The target is a thioredoxin domain-containing protein from Betaproteobacteria.

Target sequence: MSNRLMSNLLVACLCAEWCDTCRKYRPDFVALGQEFSQHRFVWIDIEDQGDLVIDIEIENFPTLLVAQGSRLLFAGTMLPHIGHLRRLLQTLDESAVPQVGELSPVELAAFHTLAAQLDRGKA

Starting minibinder sequence: DDDDIDALRRILELVLDFVRRNRINDRDFLDDLFDALAIFFWRRFQREFRRERRRRRRDGDDDDDREFYRRLFRKYLPIIDEAKAELDAFANQ

The predicted pose of the binder on its target:
């Protein structure tokens, strides 16, 4: 199974601790990261790590970033049911068209910058 | 100058009046309403932060953006906490 799925994806969730939706989502996100141990799951609390997300205009929570190196595969709001993220990770392949919605060039650059910062050394 | 916060308090009062007039006490609805209010307050904070960062950089202030971000957000925390407390009170009736 794993040799047919992408590996080494960055999967980052941008959320706020004061948000009830985020508090409920976080345990599911952690558990999914254990299920997809070939990927790097990162939880970003926008209050504590504001320097990482300063230039991202967050419309709603959760906001997800999925990237392979510098290539964005998904960026934007996702419904707060972990099955949506699971399905995304199960269906991504090397030919997938990135799901970045209608992000402005500034927003797209902000997500690229975040992906690059997280890739470089946060283990 | 708390003019932005005063505007947010007026919005909160309108929401609380709506909840009161309609006798809303459903926990799931009130939790969703709080999340919507908190996100709205957060987006107002983000706009103020970006505006102030541009001004500070134009004026030559190179101070730590992370520390400024945290200081500015603390201005918004009381209204977020107030919204949570008020909506929880309706859910507990």
């Amino acid at each position: 199974m794993s040799n047919r799925l992408m590996s080494n994806l960055l999967v980052a969730c941008l959320c706020a601790e004061w948000c009830d939706t985020c508090r409920k989502y976080r345990p599911d996100f952690v558990a999914l990261g254990q299920e997809f141990s070939q990927h790097r799951f990162v939880w970003i609390d926008i209050e504590d790590q504001g320097d990482l997300v300063i230039d991202i205009e967050i419309e709603n929570f959760p906001t997800l970033l999925v990237a392979q190196g510098s290539r964005l595969l998904f960026a934007g709001t996702m419904l707060p049911h972990i099955g949506h993220l699971r399905r995304l990770l199960q269906t991504l392949d090397e030919s997938a068209v990135p799901q970045v919605g209608e992000l402005s060039p500034v927003e797209l650059a902000a997500f690229h910058t975040l992906a690059a910062q997280l890739d470089r050394g946060k283990a | 100058d708390d003019d932005d916060i005063d505007a947010l308090r007026r919005i909160l009062e309108l929401v609380l009046d709506f909840v009161r007039r309609n006798r809303i006490n459903d926990r799931d609805f009130l939790d969703d309403l709080f999340d919507a209010l908190a996100i709205f307050f957060w987006r107002r904070f983000q706009r103020e932060f970006r505006r102030e960062r541009r001004r500070r950089r134009r004026d030559g202030d190179d101070d730590d953006d992370r520390e400024f971000y945290r200081r500015l957000f603390r201005k918004y925390l009381p209204i977020i906490d107030e919204a949570k407390a008020e909506l929880d009170a309706f859910a507990n009736q």

All structures and changes in binding described here are computed predictions rather than measurements.

## Trial 1

Should I prioritize Phe49Ile/Leu77Ile when choosing which binders to make?

Prediction: No, computed binding falls far below that of the starting design. The binder's Phe49, in helix 2, rests against target Ile54, while its Leu77, in helix 3, only grazes target Glu47. With both replaced, the binder cannot be placed reliably, and neither mutation can be blamed individually.

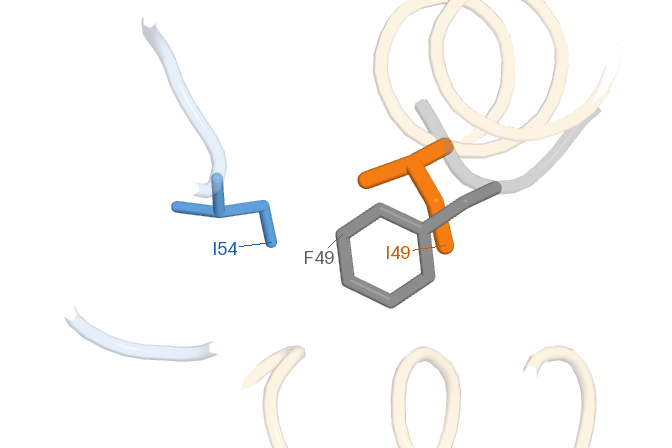
Phe49Ile is shown with target Ile54, with the old side chain in gray, the new one in orange and the target in blue. Only one of the repeated predictions is pictured each time, with dashes for its possible hydrogen bonds; some don't hold up in repeat predictions, and the text doesn't count them.

## Trial 2

Does Arg53Tyr/Arg70Lys disrupt the binder's association with the target?

Prediction: Yes, modelled association weakens. In helix 2, binder position 53 trades a salt bridge with target Asp55 for packing against Ile54. In helix 3, lysine fails to keep Arg70's hydrogen bond to the backbone of target Asp48. Either lost polar contact could contribute, and the starting design stays in place.

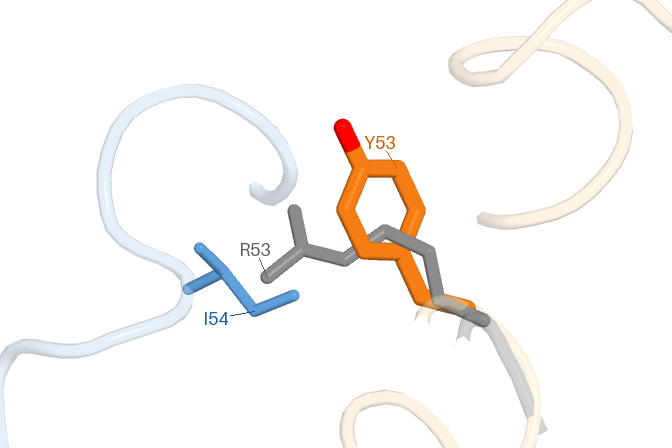
Arg53Tyr is shown beside target Ile54, with the old binder laid onto the new pose.

## Trial 3

Could you check whether Ala38Phe gives the target a stronger partner than the best design so far?

Prediction: Yes, a stronger partner is expected. The binder's small Ala38, in helix 2, packs only against target Trp18. Phenylalanine keeps that contact and also reaches target Ala16, Cys19, Ile46 and Phe61, probably filling a hydrophobic hollow that a methyl group leaves open. Nearby, binder Phe34 gains contact with target Trp18 as binder Trp42 loses it. Ala38Phe is carried forward.

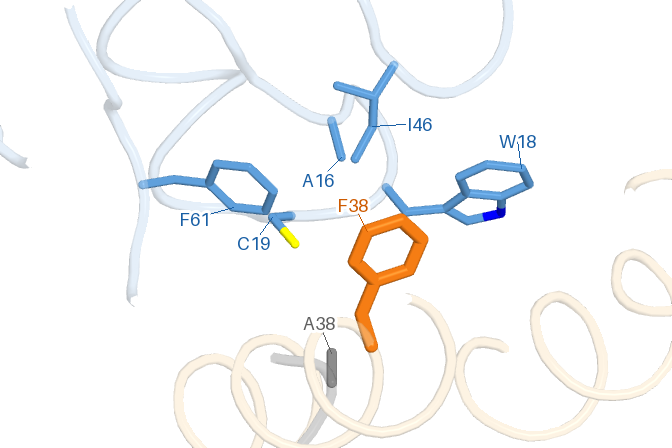
Ala38Phe is shown among target Ala16, Trp18, Cys19, Ile46 and Phe61.

## Trial 4

Is the Asp31Gln variant likely to gain or lose affinity for the target?

Prediction: It is expected to lose affinity. The binder's Asp31, in helix 2, lies against target Asp20 despite their shared negative charge. Glutamine keeps the contact and removes the repulsion, which would ordinarily help. Farther along the helix, binder Phe45 parts from target Ile54, but the contacts offer no clear explanation.

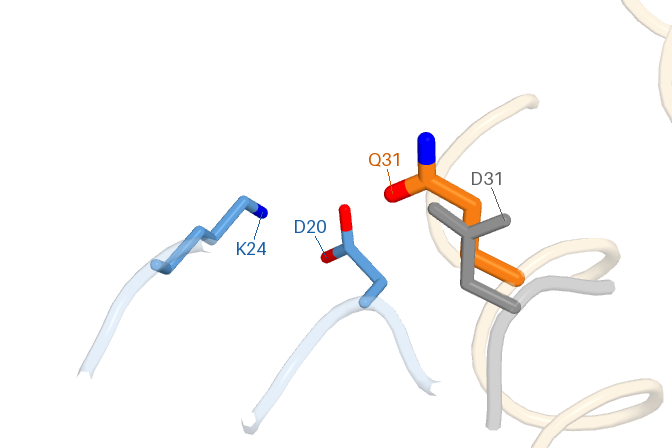
Asp31Gln is shown with target Asp20 and Lys24.

## Trial 5

Should Leu12Ala/Phe38Gly be a priority among the binders to make?

Prediction: No, predicted binding falls. Binder position 12, in helix 1, has no lasting target contact with either side chain. In helix 2, Gly38 gives up the ring's hydrophobic packing and merely brushes target Trp18, which also loses contact with binder Leu77 and Ile80. The emptied hollow is a plausible cause, though this trial does not separate the mutations.

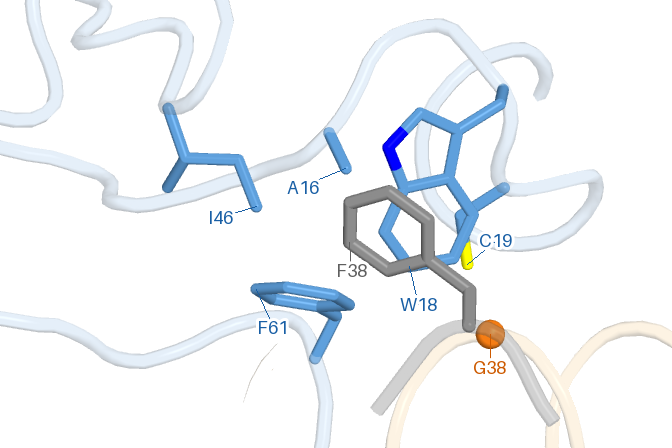
Phe38Gly is shown with target Ala16, Trp18, Cys19, Ile46 and Phe61.

## Trial 6

Does Asp65Phe disrupt association with the target?

Prediction: Yes, computed association is weaker. The binder's Asp65, in helix 3, only skims target Asp51, and phenylalanine finds no steady partner there. Binder Trp42 and Arg66 also lose their packing against target Ile58 and Asp51, respectively, so the cost may be indirect.

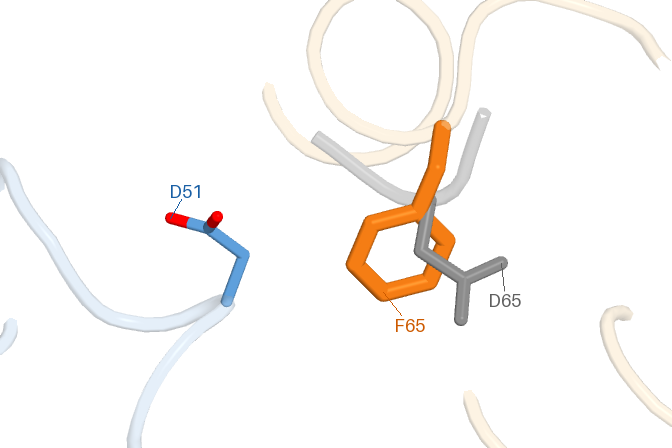
Asp65Phe is shown with target Asp51.

## Trial 7

Would Phe38Ile give the target a stronger partner than the best design so far?

Prediction: No, a weaker one is predicted. Isoleucine at this helix 2 position still meets target Trp18 and Cys19, but no longer reaches Ala16, Ile46 or Phe61. Hydrophobicity alone seems insufficient, since the shorter, branched side chain covers less of the hollow than the flat ring.

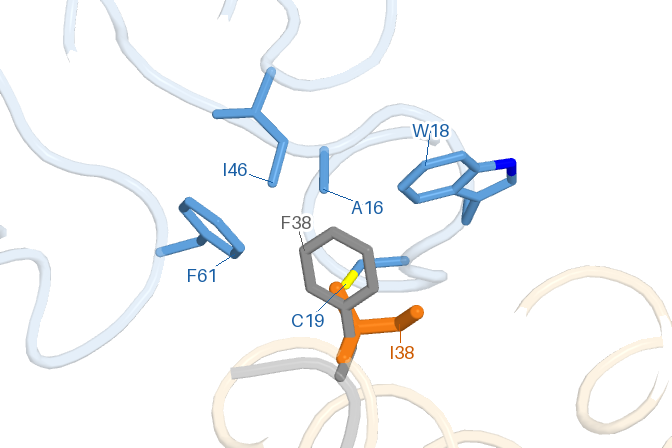
Phe38Ile is shown among target Ala16, Trp18, Cys19, Ile46 and Phe61.

## Trial 8

Would you expect the Gln46Glu variant to gain or lose affinity?

Prediction: A large loss is expected. The binder's Gln46, in helix 2, lies against target Ile54 and hydrogen-bonds to the backbone of Ile54 and Ile56. The variant has no dependable bound arrangement. Glutamate is similar in shape but lacks the amide's hydrogen-bond donor, and its charge probably suits this acidic stretch of the target poorly.

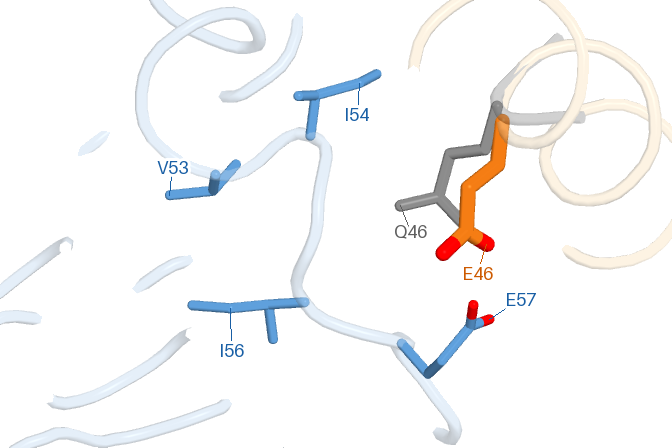
Gln46Glu is laid onto the earlier design's pose, beside target Val53, Ile54, Ile56 and Glu57.

## Trial 9

Should I prioritize making the Arg57Ala/Tyr69His binder?

Prediction: Yes, modelled binding rises. Binder position 57, in helix 2, makes no steady target contact before or after. In helix 3, Tyr69 hydrogen-bonds to the backbone of target Ile46 and packs against Gly50, Asp51 and Ile54, whereas histidine keeps only the Gly50 contact. Elsewhere, binder Ile39 gains target Ile58 and binder Asp81 gains target Trp18, while other packing is lost. These mixed changes do not readily explain the gain or single out either mutation. Both are carried forward with Ala38Phe.

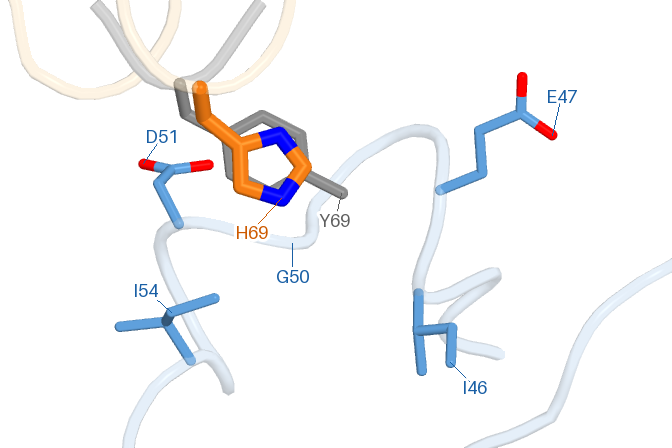
Tyr69His is shown with target Ile46, Glu47, Gly50, Asp51 and Ile54.

## Trial 10

Does Gly60Ser interfere with the binder's association with the target?

Prediction: No, predicted association is essentially unaffected. Binder position 60 lies in a loop, where neither glycine nor serine steadily touches the target. Packing shifts elsewhere with no apparent net benefit, and the mutation is not kept.

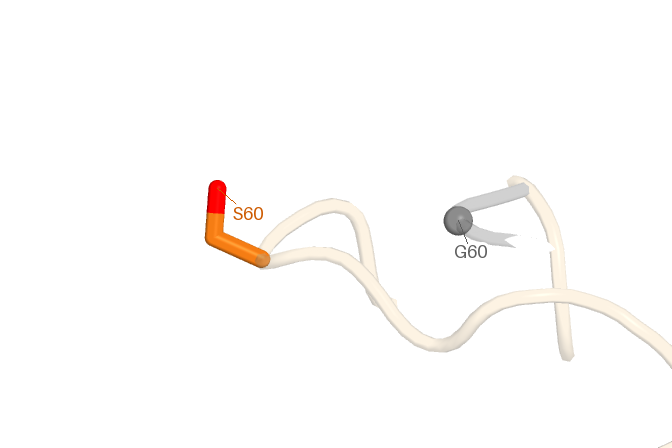
Gly60Ser is shown with the old binder laid onto the new pose and no target residue near enough to draw.

## Trial 11

Could you check whether Arg43Phe/Arg53Tyr makes a stronger partner than the best design so far?

Prediction: No, the computed partner is far weaker. In binder helix 2, Arg43 forms a salt bridge with target Glu57 and a hydrogen bond to the Ile58 backbone, while binder Arg53 pairs with target Asp55. With aromatic rings in their place, no reliable complex emerges. Removing both positive charges opposite an acidic loop may be responsible, though each mutation's share is unknown.

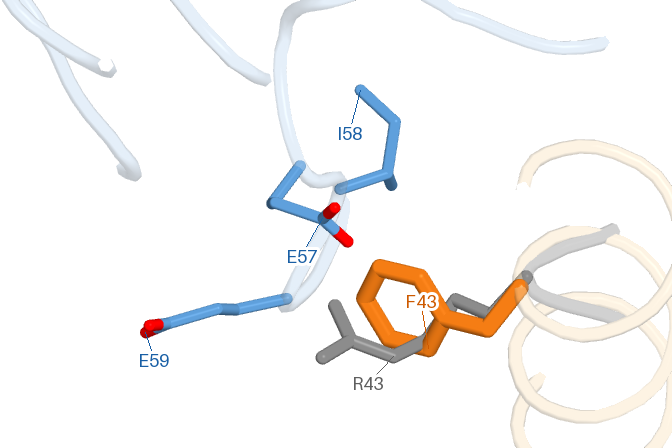
Arg43Phe is laid onto the earlier design's pose, beside target Glu57, Ile58 and Glu59.

## Trial 12

Is Phe38Gly on its own likely to raise or lower affinity?

Prediction: It lowers predicted affinity sharply. The binder's Phe38 nestles against target Ala16, Trp18, Cys19 and Phe61, whereas glycine hardly reaches Trp18. Binder Ile39, Trp42 and Arg43 also lose their contacts with target Ile58. This suggests that the ring anchors the neighbouring part of helix 2, which flexible glycine may also destabilize.

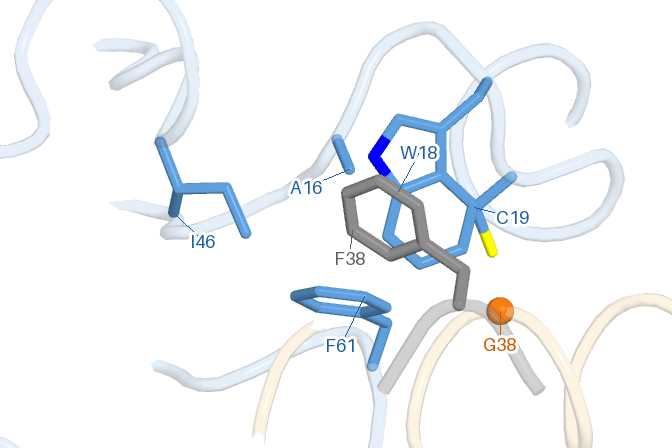
Phe38Gly is shown among target Ala16, Trp18, Cys19, Ile46 and Phe61.

## Trial 13

Is there reason to prioritize Arg66Asp/Asp81Asn?

Prediction: No particular reason, as computed binding is about the same. Both positions are in binder helix 3. Asp66 still touches target Asp51, but a like-charge pairing replaces the salt bridge, and Asn81 preserves the contact with target Trp18. The salt bridge may contribute little, or the mutations may offset each other. Neither is kept.

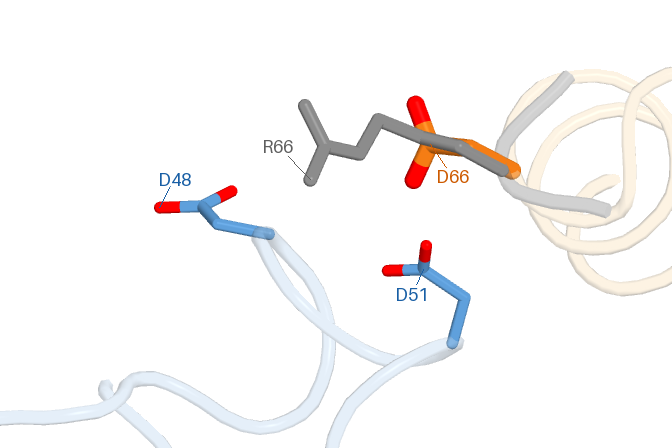
Arg66Asp is shown with target Asp48 and Asp51.

## Trial 14

Does Ile39Thr disrupt the binder's association with the target?

Prediction: Yes, modelled association is severely disrupted. The binder's Ile39, in helix 2, sits against target Ile58, Asn60 and Phe61, while threonine makes only glancing contact with that loop. Binder Trp42 and Arg43 lose their hold on target Ile58 too. A smaller, more polar side chain probably covers this largely nonpolar patch poorly.

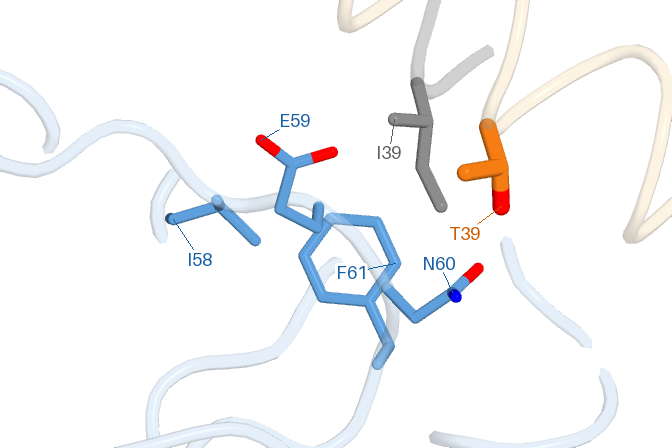
Ile39Thr is shown with target Ile58, Glu59, Asn60 and Phe61.

## Trial 15

Does Trp42Tyr offer the target a stronger partner than the best design so far?

Prediction: No, a roughly equivalent one is expected. The binder's Trp42, in helix 2, contacts target Ile46, Glu47 and Ile58. Tyrosine keeps both isoleucine contacts, suggesting that a smaller aromatic side chain can supply the packing that matters here. Trp42 stays.

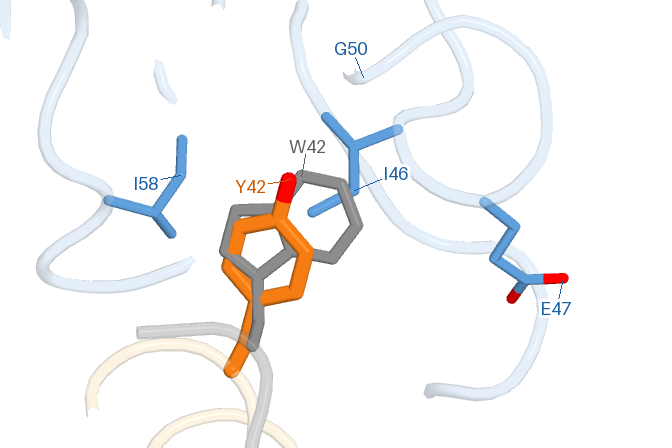
Trp42Tyr is shown with target Ile46, Glu47, Gly50 and Ile58.

## Trial 16

Is the Asp35Pro variant likely to gain or lose affinity?

Prediction: It is predicted to lose a great deal. The binder's Asp35, in helix 2, touches target Cys19 and hydrogen-bonds to the backbone of Asp20 and Thr21, as well as to the Thr21 side chain. The proline variant cannot be positioned with confidence. Proline's side chain cannot make those bonds, and it may also distort the helix.

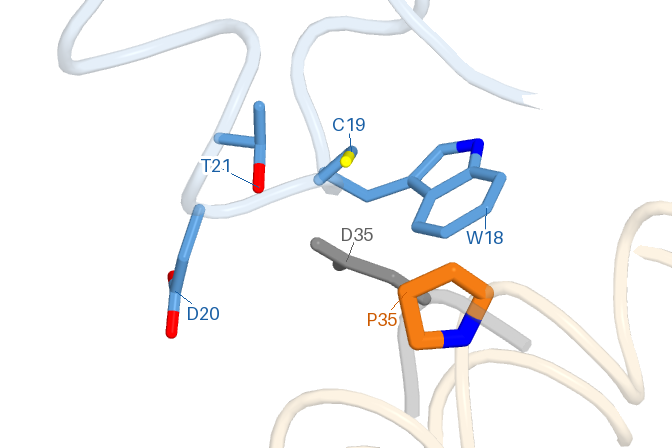
Asp35Pro is shown with target Trp18, Cys19, Asp20 and Thr21.

## Trial 17

Should I put Arg53His high on the list of binders to make?

Prediction: There is no special reason to, since predicted binding holds about level. Histidine gives up this helix 2 position's salt bridge with target Asp55 and only brushes Ile54, while binder Arg50 gains packing against that isoleucine. The bridge therefore looks dispensable in this setting. The mutation is not carried forward.

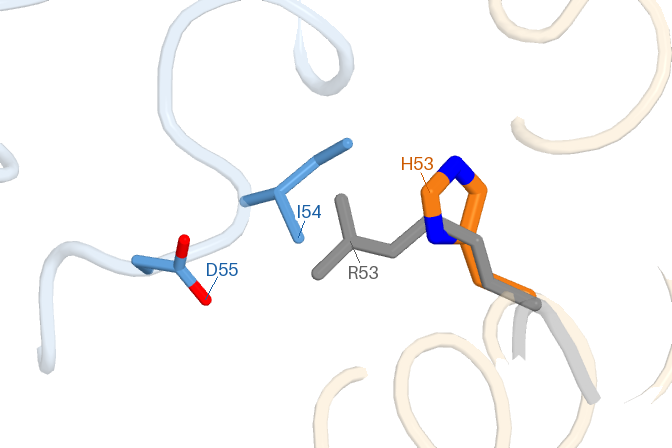
Arg53His is shown with target Ile54 and Asp55.

## Trial 18

Does Asp35Ser disturb association with the target?

Prediction: Yes, computed association weakens. Serine at binder position 35 still touches target Cys19 but loses the hydrogen bonds to Asp20 and Thr21. Aspartate's longer reach and charged oxygens probably suit the backbone NH groups at the start of that target helix. The penalty is milder than with proline, consistent with proline adding a structural cost.

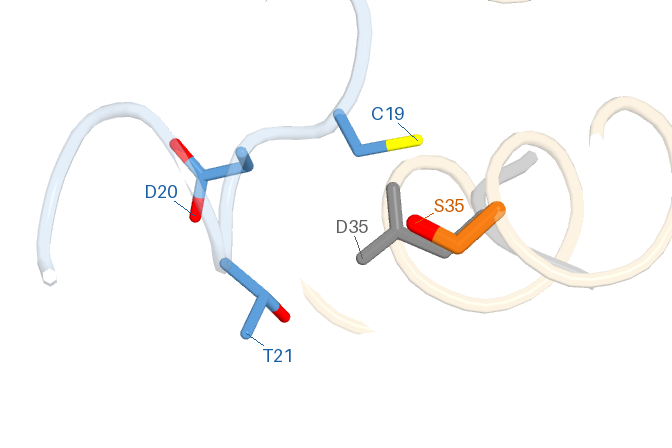
Asp35Ser is shown with target Cys19, Asp20 and Thr21.

## Trial 19

Could you check whether Phe34Gln gives the target a stronger partner than the best design so far?

Prediction: Yes, the modelled partner is stronger. Phenylalanine and glutamine at this helix 2 position both lie against target Trp18, so the local contact does not explain the gain. Elsewhere, binder Arg70 gains a salt bridge with target Asp51 and binder His69 reaches target Ile54, although binder Ile39 and Gln46 each give up some contact. A better fit of helix 3 may contribute. Phe34Gln is kept.

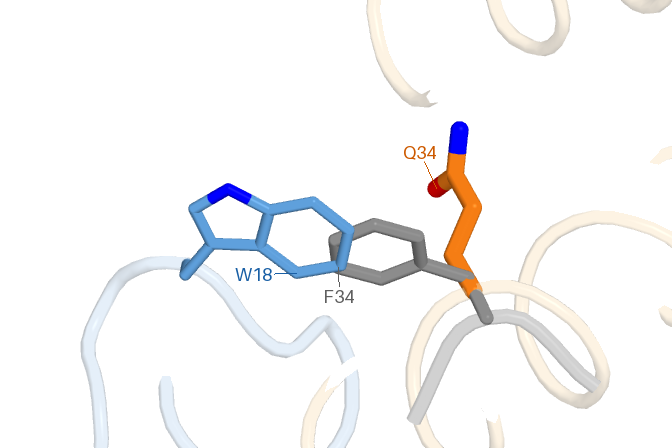
Phe34Gln is shown beside target Trp18.

## The resulting design

The best design overall carries Phe34Gln/Ala38Phe/Arg57Ala/Tyr69His. It is predicted to bind far better than the starting design, and its interface is modelled with confidence.

Final sequence: DDDDIDALRRILELVLDFVRRNRINDRDFLDDLQDALFIFFWRRFQREFRRERRRRARDGDDDDDREFHRRLFRKYLPIIDEAKAELDAFANQ

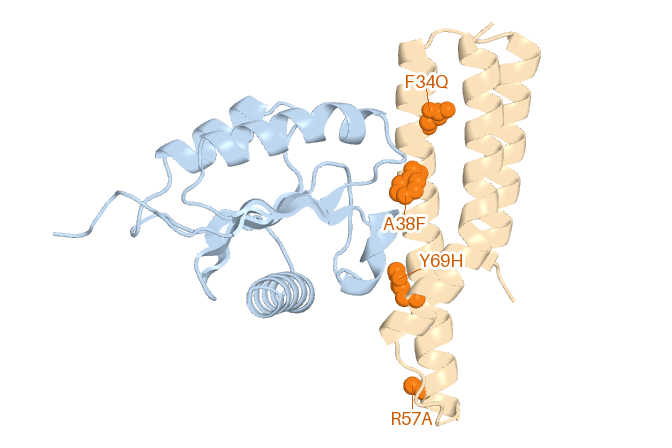
The whole final complex is shown with the target in pale blue, the binder in pale orange and the side chains that differ from the start as orange spheres.

## What this target wants from a binder

The predictions favor a hydrophobic centre on binder helix 2. Phenylalanine at position 38 fits among target Ala16, Trp18, Cys19, Ile46 and Phe61, and outperforms alanine, glycine and isoleucine. Beside it, binder position 39 favors isoleucine over threonine against the target's Asn60 and Phe61, and position 42 accepts either tryptophan or tyrosine.

Around that centre, they favor polar side chains that hydrogen-bond to the target's backbone: binder Asp35 at target Asp20 and Thr21, and a neutral binder Gln46 at target Ile54. Arginines complement the acidic surface, though not every salt bridge is needed. Binder Arg53 can become histidine, while the evidence on Arg43, Arg66 and Arg70 comes only from paired mutations. Binder Gln34 is also favored, as are Ala57 and His69 together, for less evident reasons.

The predictions argue against shrinking binder Phe38, making Ile39 small and polar, replacing Asp35 with serine or proline, putting a negative charge at position 46, or exchanging both Arg43 and Arg53 for aromatic residues. They also disfavor Phe49Ile/Leu77Ile, Arg53Tyr/Arg70Lys, Asp65Phe and Asp31Gln, the last of which shows that removing an apparent charge clash need not improve a design.